Recognition of the flagellar protein FliT by an antibody Fv

The starting design is an antibody Fv that sits against a mostly helical surface of the flagellar protein FliT from Mariprofundus.

Target sequence: MIDHHISHCLRLIESMQRFIRADKWQKLSTLESEYEQTFMQLKAGVAADDMDNTALQAMVHLDQQHRRLQRLVSHRLKETAEKLSAVEGASKRLNTSSQVASILS

Starting design: VH: QVQLQQPGAELVKPGASVKLSCKASGYTFSVNSFNWVKQRPGQGLEWIGNIWVNNGNINYNERFKSKATLTVDTSSSTAYMQLSSLTSDDSAVYYCARLILDEDISFYWGQGTLVTVSA VL: EIVMTQAAPSVPVTPGESVSISCRSSKSLFDEFGLISLYWFLQRPGQSPQLLIYRASNRASGVPDRFSGSGSGTAFTLRISRVEAEDVGVYYCLQLLGKEGTFGAGTKLELK

Binder residues are labelled HC (heavy chain) or LC (light chain), and unlabelled residues belong to FliT. Numbering is sequential along each chain and follows no antibody scheme. Nothing here is measured: both the structures and the effect of each change on binding are computed.

FliT presents a loop, Asp49 to Asp52, followed by a helix beginning at Asn53. HC Asn50, HC Trp52, HC Asn59 and the backbone of LC Gly98 all hydrogen-bond to Asn53. Farther along the helix, HC Leu101 lies against Gln57 and Val60, while LC Phe33 spans Thr54, Ala58 and the N-terminal helix around Ile6.

1. With HC L101M + LC L97D, predicted affinity is far lower than for the starting design. No reliable pose emerges, so the new contacts are unknown. Flexible methionine may fit Gln57 and Val60 less well than leucine, or a charge may be costly where LC Leu97 grazes Thr54. The two effects cannot be separated.

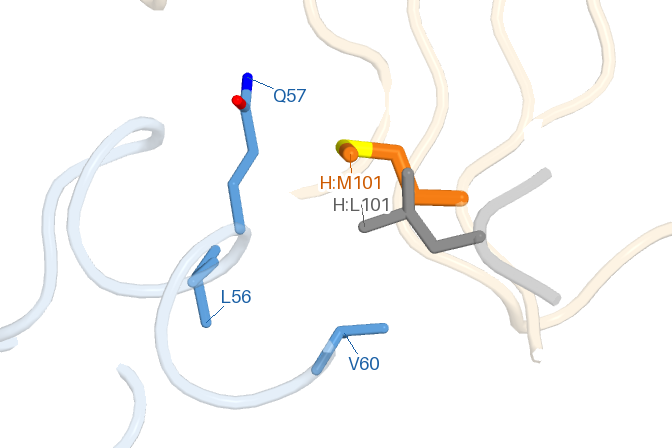
HC L101M near Leu56, Gln57 and Val60, with the old side chain gray, the new one orange and target residues blue. Dashes in these pictures mark polar contacts in a single prediction; the text goes by what most predictions agree on, which may be fewer bonds.

2. LC Y39L + LC G98Y is far less likely to bind, by the model, and cannot be placed with confidence. Leucine cannot reproduce the hydrogen bond from LC Tyr39 to Gln57. LC Gly98 brings its backbone close enough to bond with Asn53 and Thr54, an approach that a bulky ring might obstruct. Either change could be responsible.

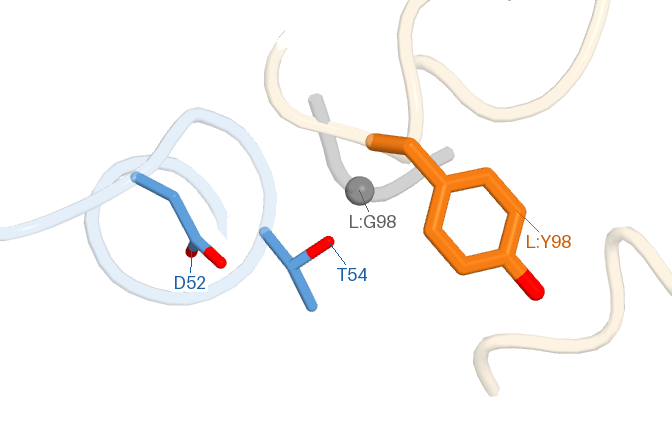
LC G98Y beside target Asp52 and Thr54.

3. HC N32Y is superior by the score and becomes the best design so far. Neither the asparagine nor the tyrosine holds a steady contact with FliT at this stage, so direct contacts do not explain the gain. An effect on the shape of CDR-H1 is one possibility.

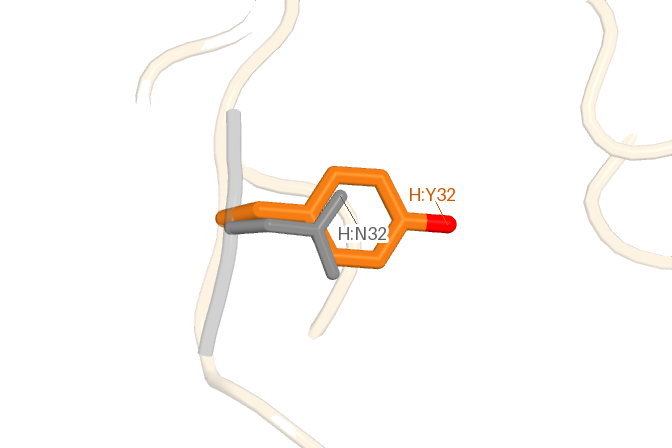
HC N32Y, with no target residue near enough to be drawn.

4. Predicted affinity is lower with LC D31G, which is set aside. The aspartate in CDR-L1 rests against Thr54, whereas glycine keeps no lasting contact. Losing that packing probably matters, and glycine may also loosen the loop that carries LC Phe33.

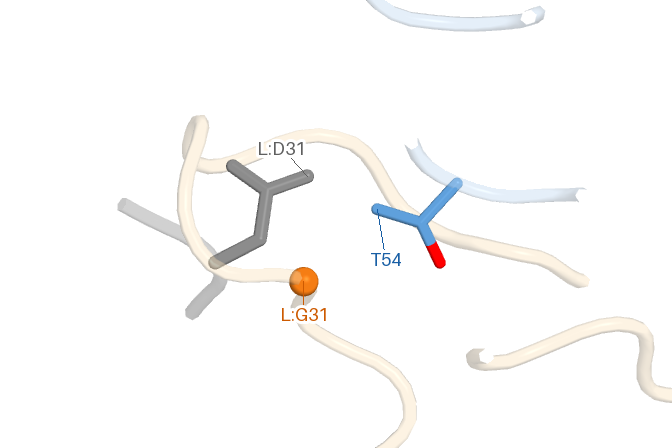
LC D31G beside target Thr54.

5. HC N57T is inferior by the score and is not kept. The asparagine in CDR-H2 lies against Met51, but threonine meets Asp50 instead, and a hydrogen bond from LC Ser37 to Gln57 disappears elsewhere. The branched side chain may fit the FliT loop differently enough to shift the whole Fv.

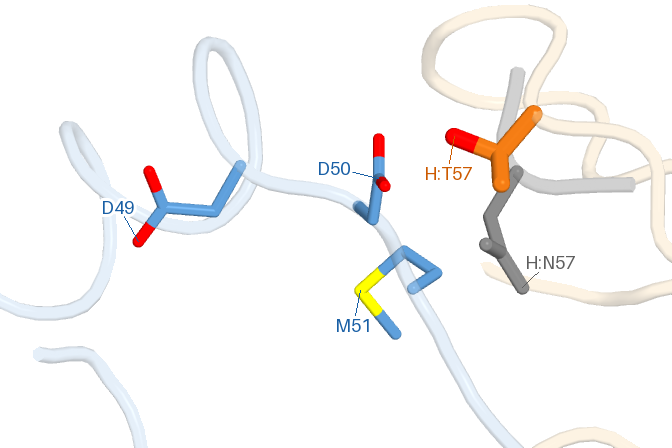
HC N57T near target Asp49, Asp50 and Met51, with the old binder laid onto the new pose.

6. HC W52Q + HC F107W is more likely to bind, by the model, and both changes are carried forward. HC Trp52 bonds to Asn53 and covers Leu56. The slimmer HC Gln52 still touches Leu56 but now lies against Met51 and bonds to its backbone, a natural pairing of an amide with an exposed loop. Meanwhile HC Leu101 leaves Val60 for Gln64 and Arg67, and LC Phe33 loses touch with Ser7. Neither residue at HC 107 contacts FliT steadily, so the glutamine is the likelier cause, though it is not tested alone.

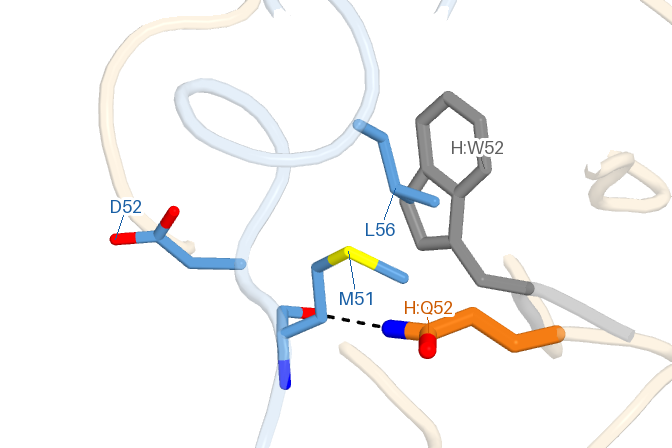
HC W52Q near target Met51, Asp52 and Leu56, with the old binder laid onto the new pose.

7. For HC L101K + LC F33N + LC R55S + LC E100N, predicted affinity is far lower, and the pose is uncertain. Lysine would put a positive charge near Arg67, and LC Asn33 lacks the ring that covers Ile6 and Ala58. The bonds from LC Arg55 to His61 and Gln64 are also at risk, as is the backbone bond from LC Glu100 to Asn53. No single change can be blamed.

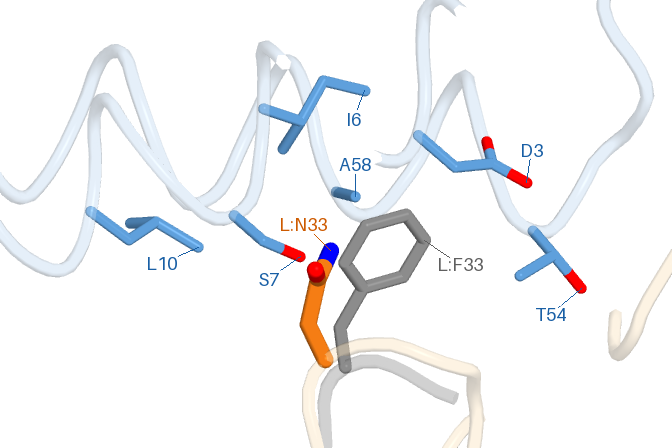
LC F33N near target Asp3, Ile6, Thr54 and Ala58, with the variant laid onto the earlier pose.

8. HC N54W leaves predicted affinity about the same and is not adopted. Tryptophan reaches the nonpolar Val46 and Met51, where asparagine has no steady partner. However, HC Asn57 loses its contact with Asp50, and LC Glu32 its packing against Asp3, so the gains and losses may cancel.

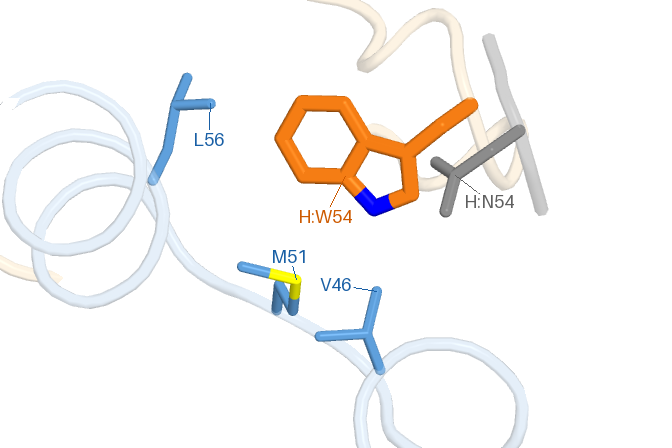
HC N54W with target Val46, Met51 and Leu56.

9. LC L35N + LC G98D is far inferior by the score and yields no dependable pose. The first change makes polar a side chain that rests on Ala58 and His61. The second puts a carboxylate at the backbone contact with Asn53 and Thr54, near the acidic Asp52. Lost packing and charge repulsion are both plausible causes.

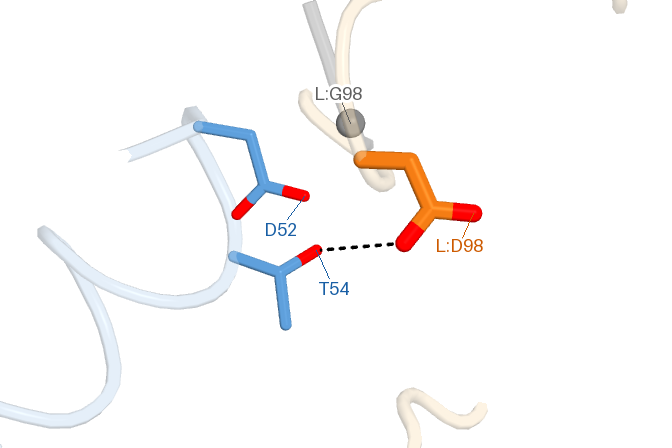
LC G98D beside target Asp52 and Thr54.

10. By the model, HC L101F + HC E103G + LC E32D + LC R55V is far less likely to bind. Its placement is too uncertain to show new contacts. A rigid ring may not fit where HC Leu101 lies along Asp63, Gln64 and Arg67, and valine cannot make the side-chain hydrogen bonds of LC Arg55. The other changes affect more marginal contacts, with Arg71 and Asp3.

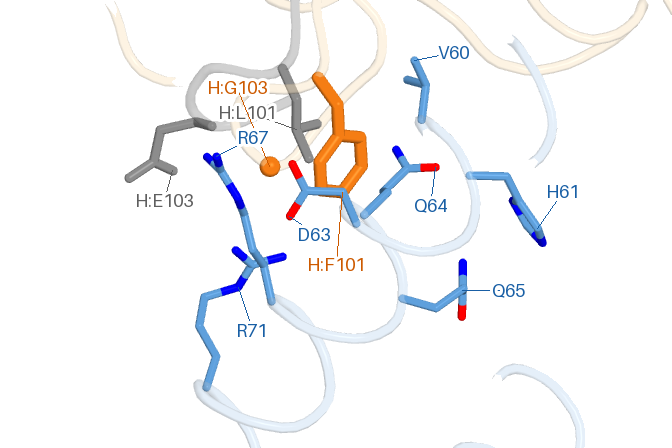
HC L101F + HC E103G near target Asp63, Gln64, Arg67 and Arg71, with the variant laid onto the earlier pose.

11. With HC S33A + HC D104N + LC Y39T + LC K99R, predicted affinity is higher, and this becomes the best design so far. LC Lys99 only brushes the acidic loop, whereas LC Arg99 forms a salt bridge with Asp50, bonds to its backbone and rests on Asp52. The broad guanidinium group may thus outweigh the hydrogen bonds lost from HC Asp104 to Gln64 and from LC Tyr39 to Gln57, although no variant isolates it. HC Ala33, like the serine before it, only grazes Leu56.

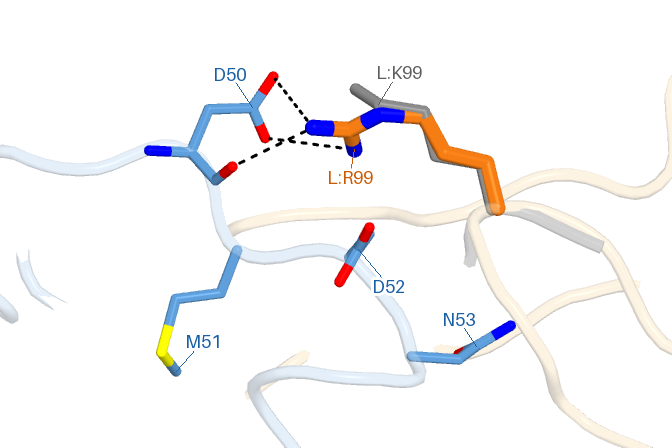
LC K99R with target Asp50, Met51, Asp52 and Asn53.

12. HC N55T + LC R55G is about level by the score and is not retained. HC 55 stays in faint contact with Val46. The glycine gives up the bonds of LC Arg55 to His61 and Gln64, while HC Ser30 gains one to Arg67 and HC Tyr32 reaches Leu56. The arginine therefore seems dispensable, at least alongside these new contacts.

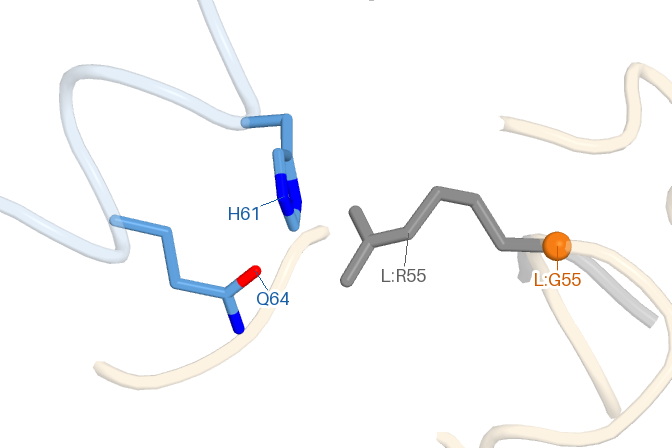
LC R55G with target His61 and Gln64.

13. Predicted affinity is far lower for HC L99I + HC N104S + HC I105F + LC G98N. LC Asn98 preserves the backbone bonds to Asn53 and Thr54, and HC Phe105 keeps the contact with Val60. However, HC 99 leaves Leu56, HC Leu101 slips from Arg67 toward Val60, and HC Tyr32 loses a bond to Asp63 that it makes in the best design so far. A rearranged CDR-H3 may be the cause, but the LC change cannot be cleared.

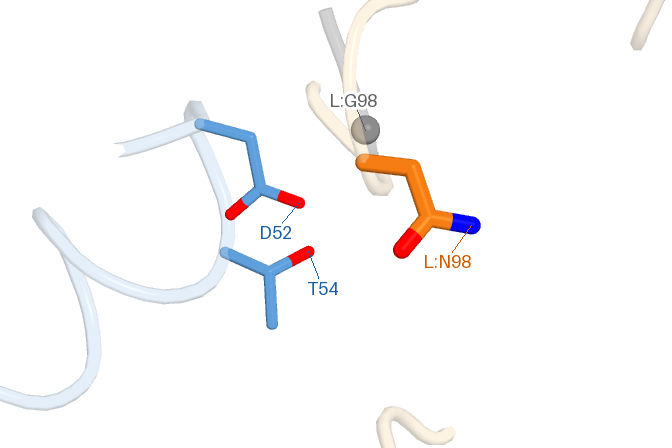
LC G98N beside target Asp52 and Thr54.

14. HC N59Y + LC E32N + LC Y54Q + LC L96N is far inferior by the score. HC Asn59 bonds to Asn53, but the larger tyrosine bonds to Asp50 instead. The bonds from LC Tyr54 to Gln64 and from HC Tyr32 to Asp63 also vanish. LC Asn96 still touches Asn53, and LC Asn32 replaces a like-charge encounter with Asp3 by a hydrogen bond, apparently too little to offset the losses.

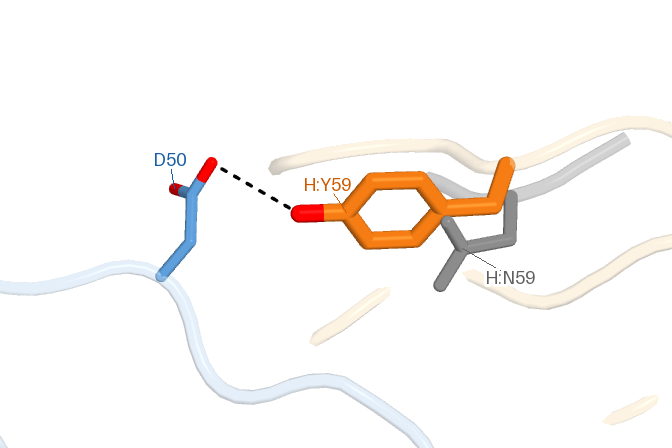
HC N59Y near target Asp50, with the old binder laid onto the new pose.

15. HC F34M + HC N55T + HC N57K + LC D31S is less likely to bind, by the model, despite added CDR-H3 contacts. HC Lys57 lies against Asp50 but lacks the asparagine's bond to the Asp49 backbone, and LC Ser31 scarcely reaches Thr54. The other two positions have little or no contact. Variants 4 and 5 make LC 31 and HC 57 the likelier sources of the loss.

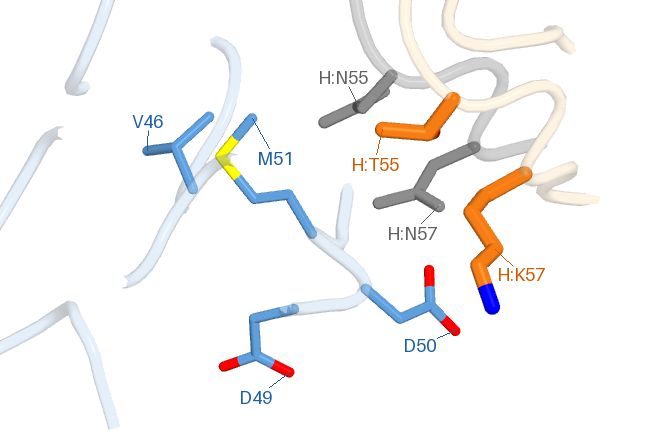
HC N57K + HC N55T with target Val46, Asp49, Asp50 and Met51.

16. With LC L97F, predicted affinity is essentially unchanged, and the leucine stays. Both side chains only skim Thr54, suggesting that extra bulk finds little to cover. New contacts from HC Ser30 to Arg67 and from HC Tyr32 to Leu56 bring no evident benefit.

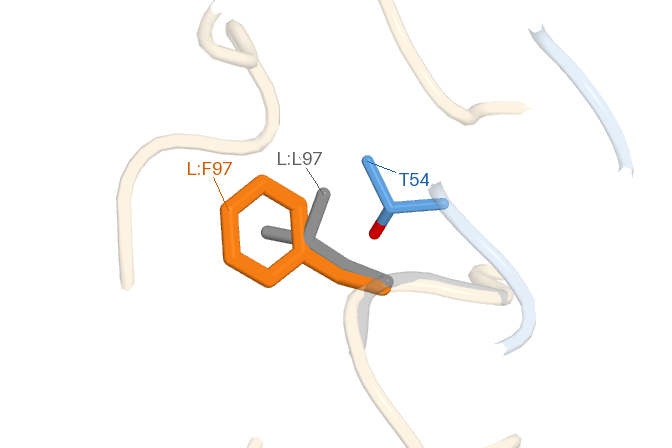
LC L97F beside target Thr54.

17. LC L96S is inferior by the score. Leucine presses against Asn53, whereas serine bonds to Gln57, and LC Gly98 loses part of its backbone bonding to Asn53. The leucine probably supports that network in a way that a new polar contact cannot replace.

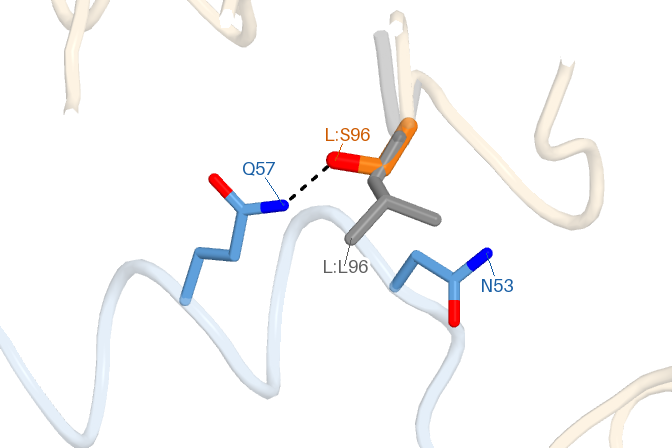
LC L96S with target Asn53 and Gln57.

The best design overall is variant 11, which carries HC N32Y + HC S33A + HC W52Q + HC D104N + HC F107W + LC Y39T + LC K99R. Its predicted affinity is far higher than that of the starting design, and its interface is modelled with moderate confidence.

Final design: VH: QVQLQQPGAELVKPGASVKLSCKASGYTFSVYAFNWVKQRPGQGLEWIGNIQVNNGNINYNERFKSKATLTVDTSSSTAYMQLSSLTSDDSAVYYCARLILDENISWYWGQGTLVTVSA VL: EIVMTQAAPSVPVTPGESVSISCRSSKSLFDEFGLISLTWFLQRPGQSPQLLIYRASNRASGVPDRFSGSGSGTAFTLRISRVEAEDVGVYYCLQLLGREGTFGAGTKLELK

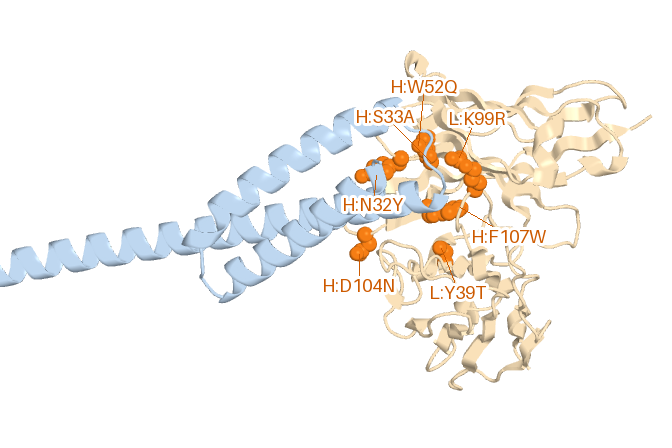
The final complex, with FliT pale blue, the binder pale orange and side chains that differ from the start as orange spheres.

The predictions favor a binder that encloses Asn53, with amides at HC 50 and HC 59, leucine at LC 96, and backbone bonds from LC Gly98 and LC Glu100. Along the acidic loop, they favor HC Gln52 and HC Asn57 to engage the backbone, and LC Arg99 to pair with Asp50. The helices take mostly nonpolar or aromatic partners: HC Leu99 at Leu56, HC Tyr32 and HC Ile105 at Val60, HC Leu101 near Arg67, and LC Phe33 and LC Leu35 around Ala58. LC Asp31 completes the contact at Thr54.

Single changes argue against glycine at LC 31, threonine at HC 57 and serine at LC 96. Replacing HC Leu101 or LC Gly98 also looks risky, since every such variant fares far worse, although always with other changes present. Extra aromatic bulk at HC 54 or LC 97 offers no predicted gain, and new hydrogen bonds appear to be a poor trade when they come at the expense of those around Asn53.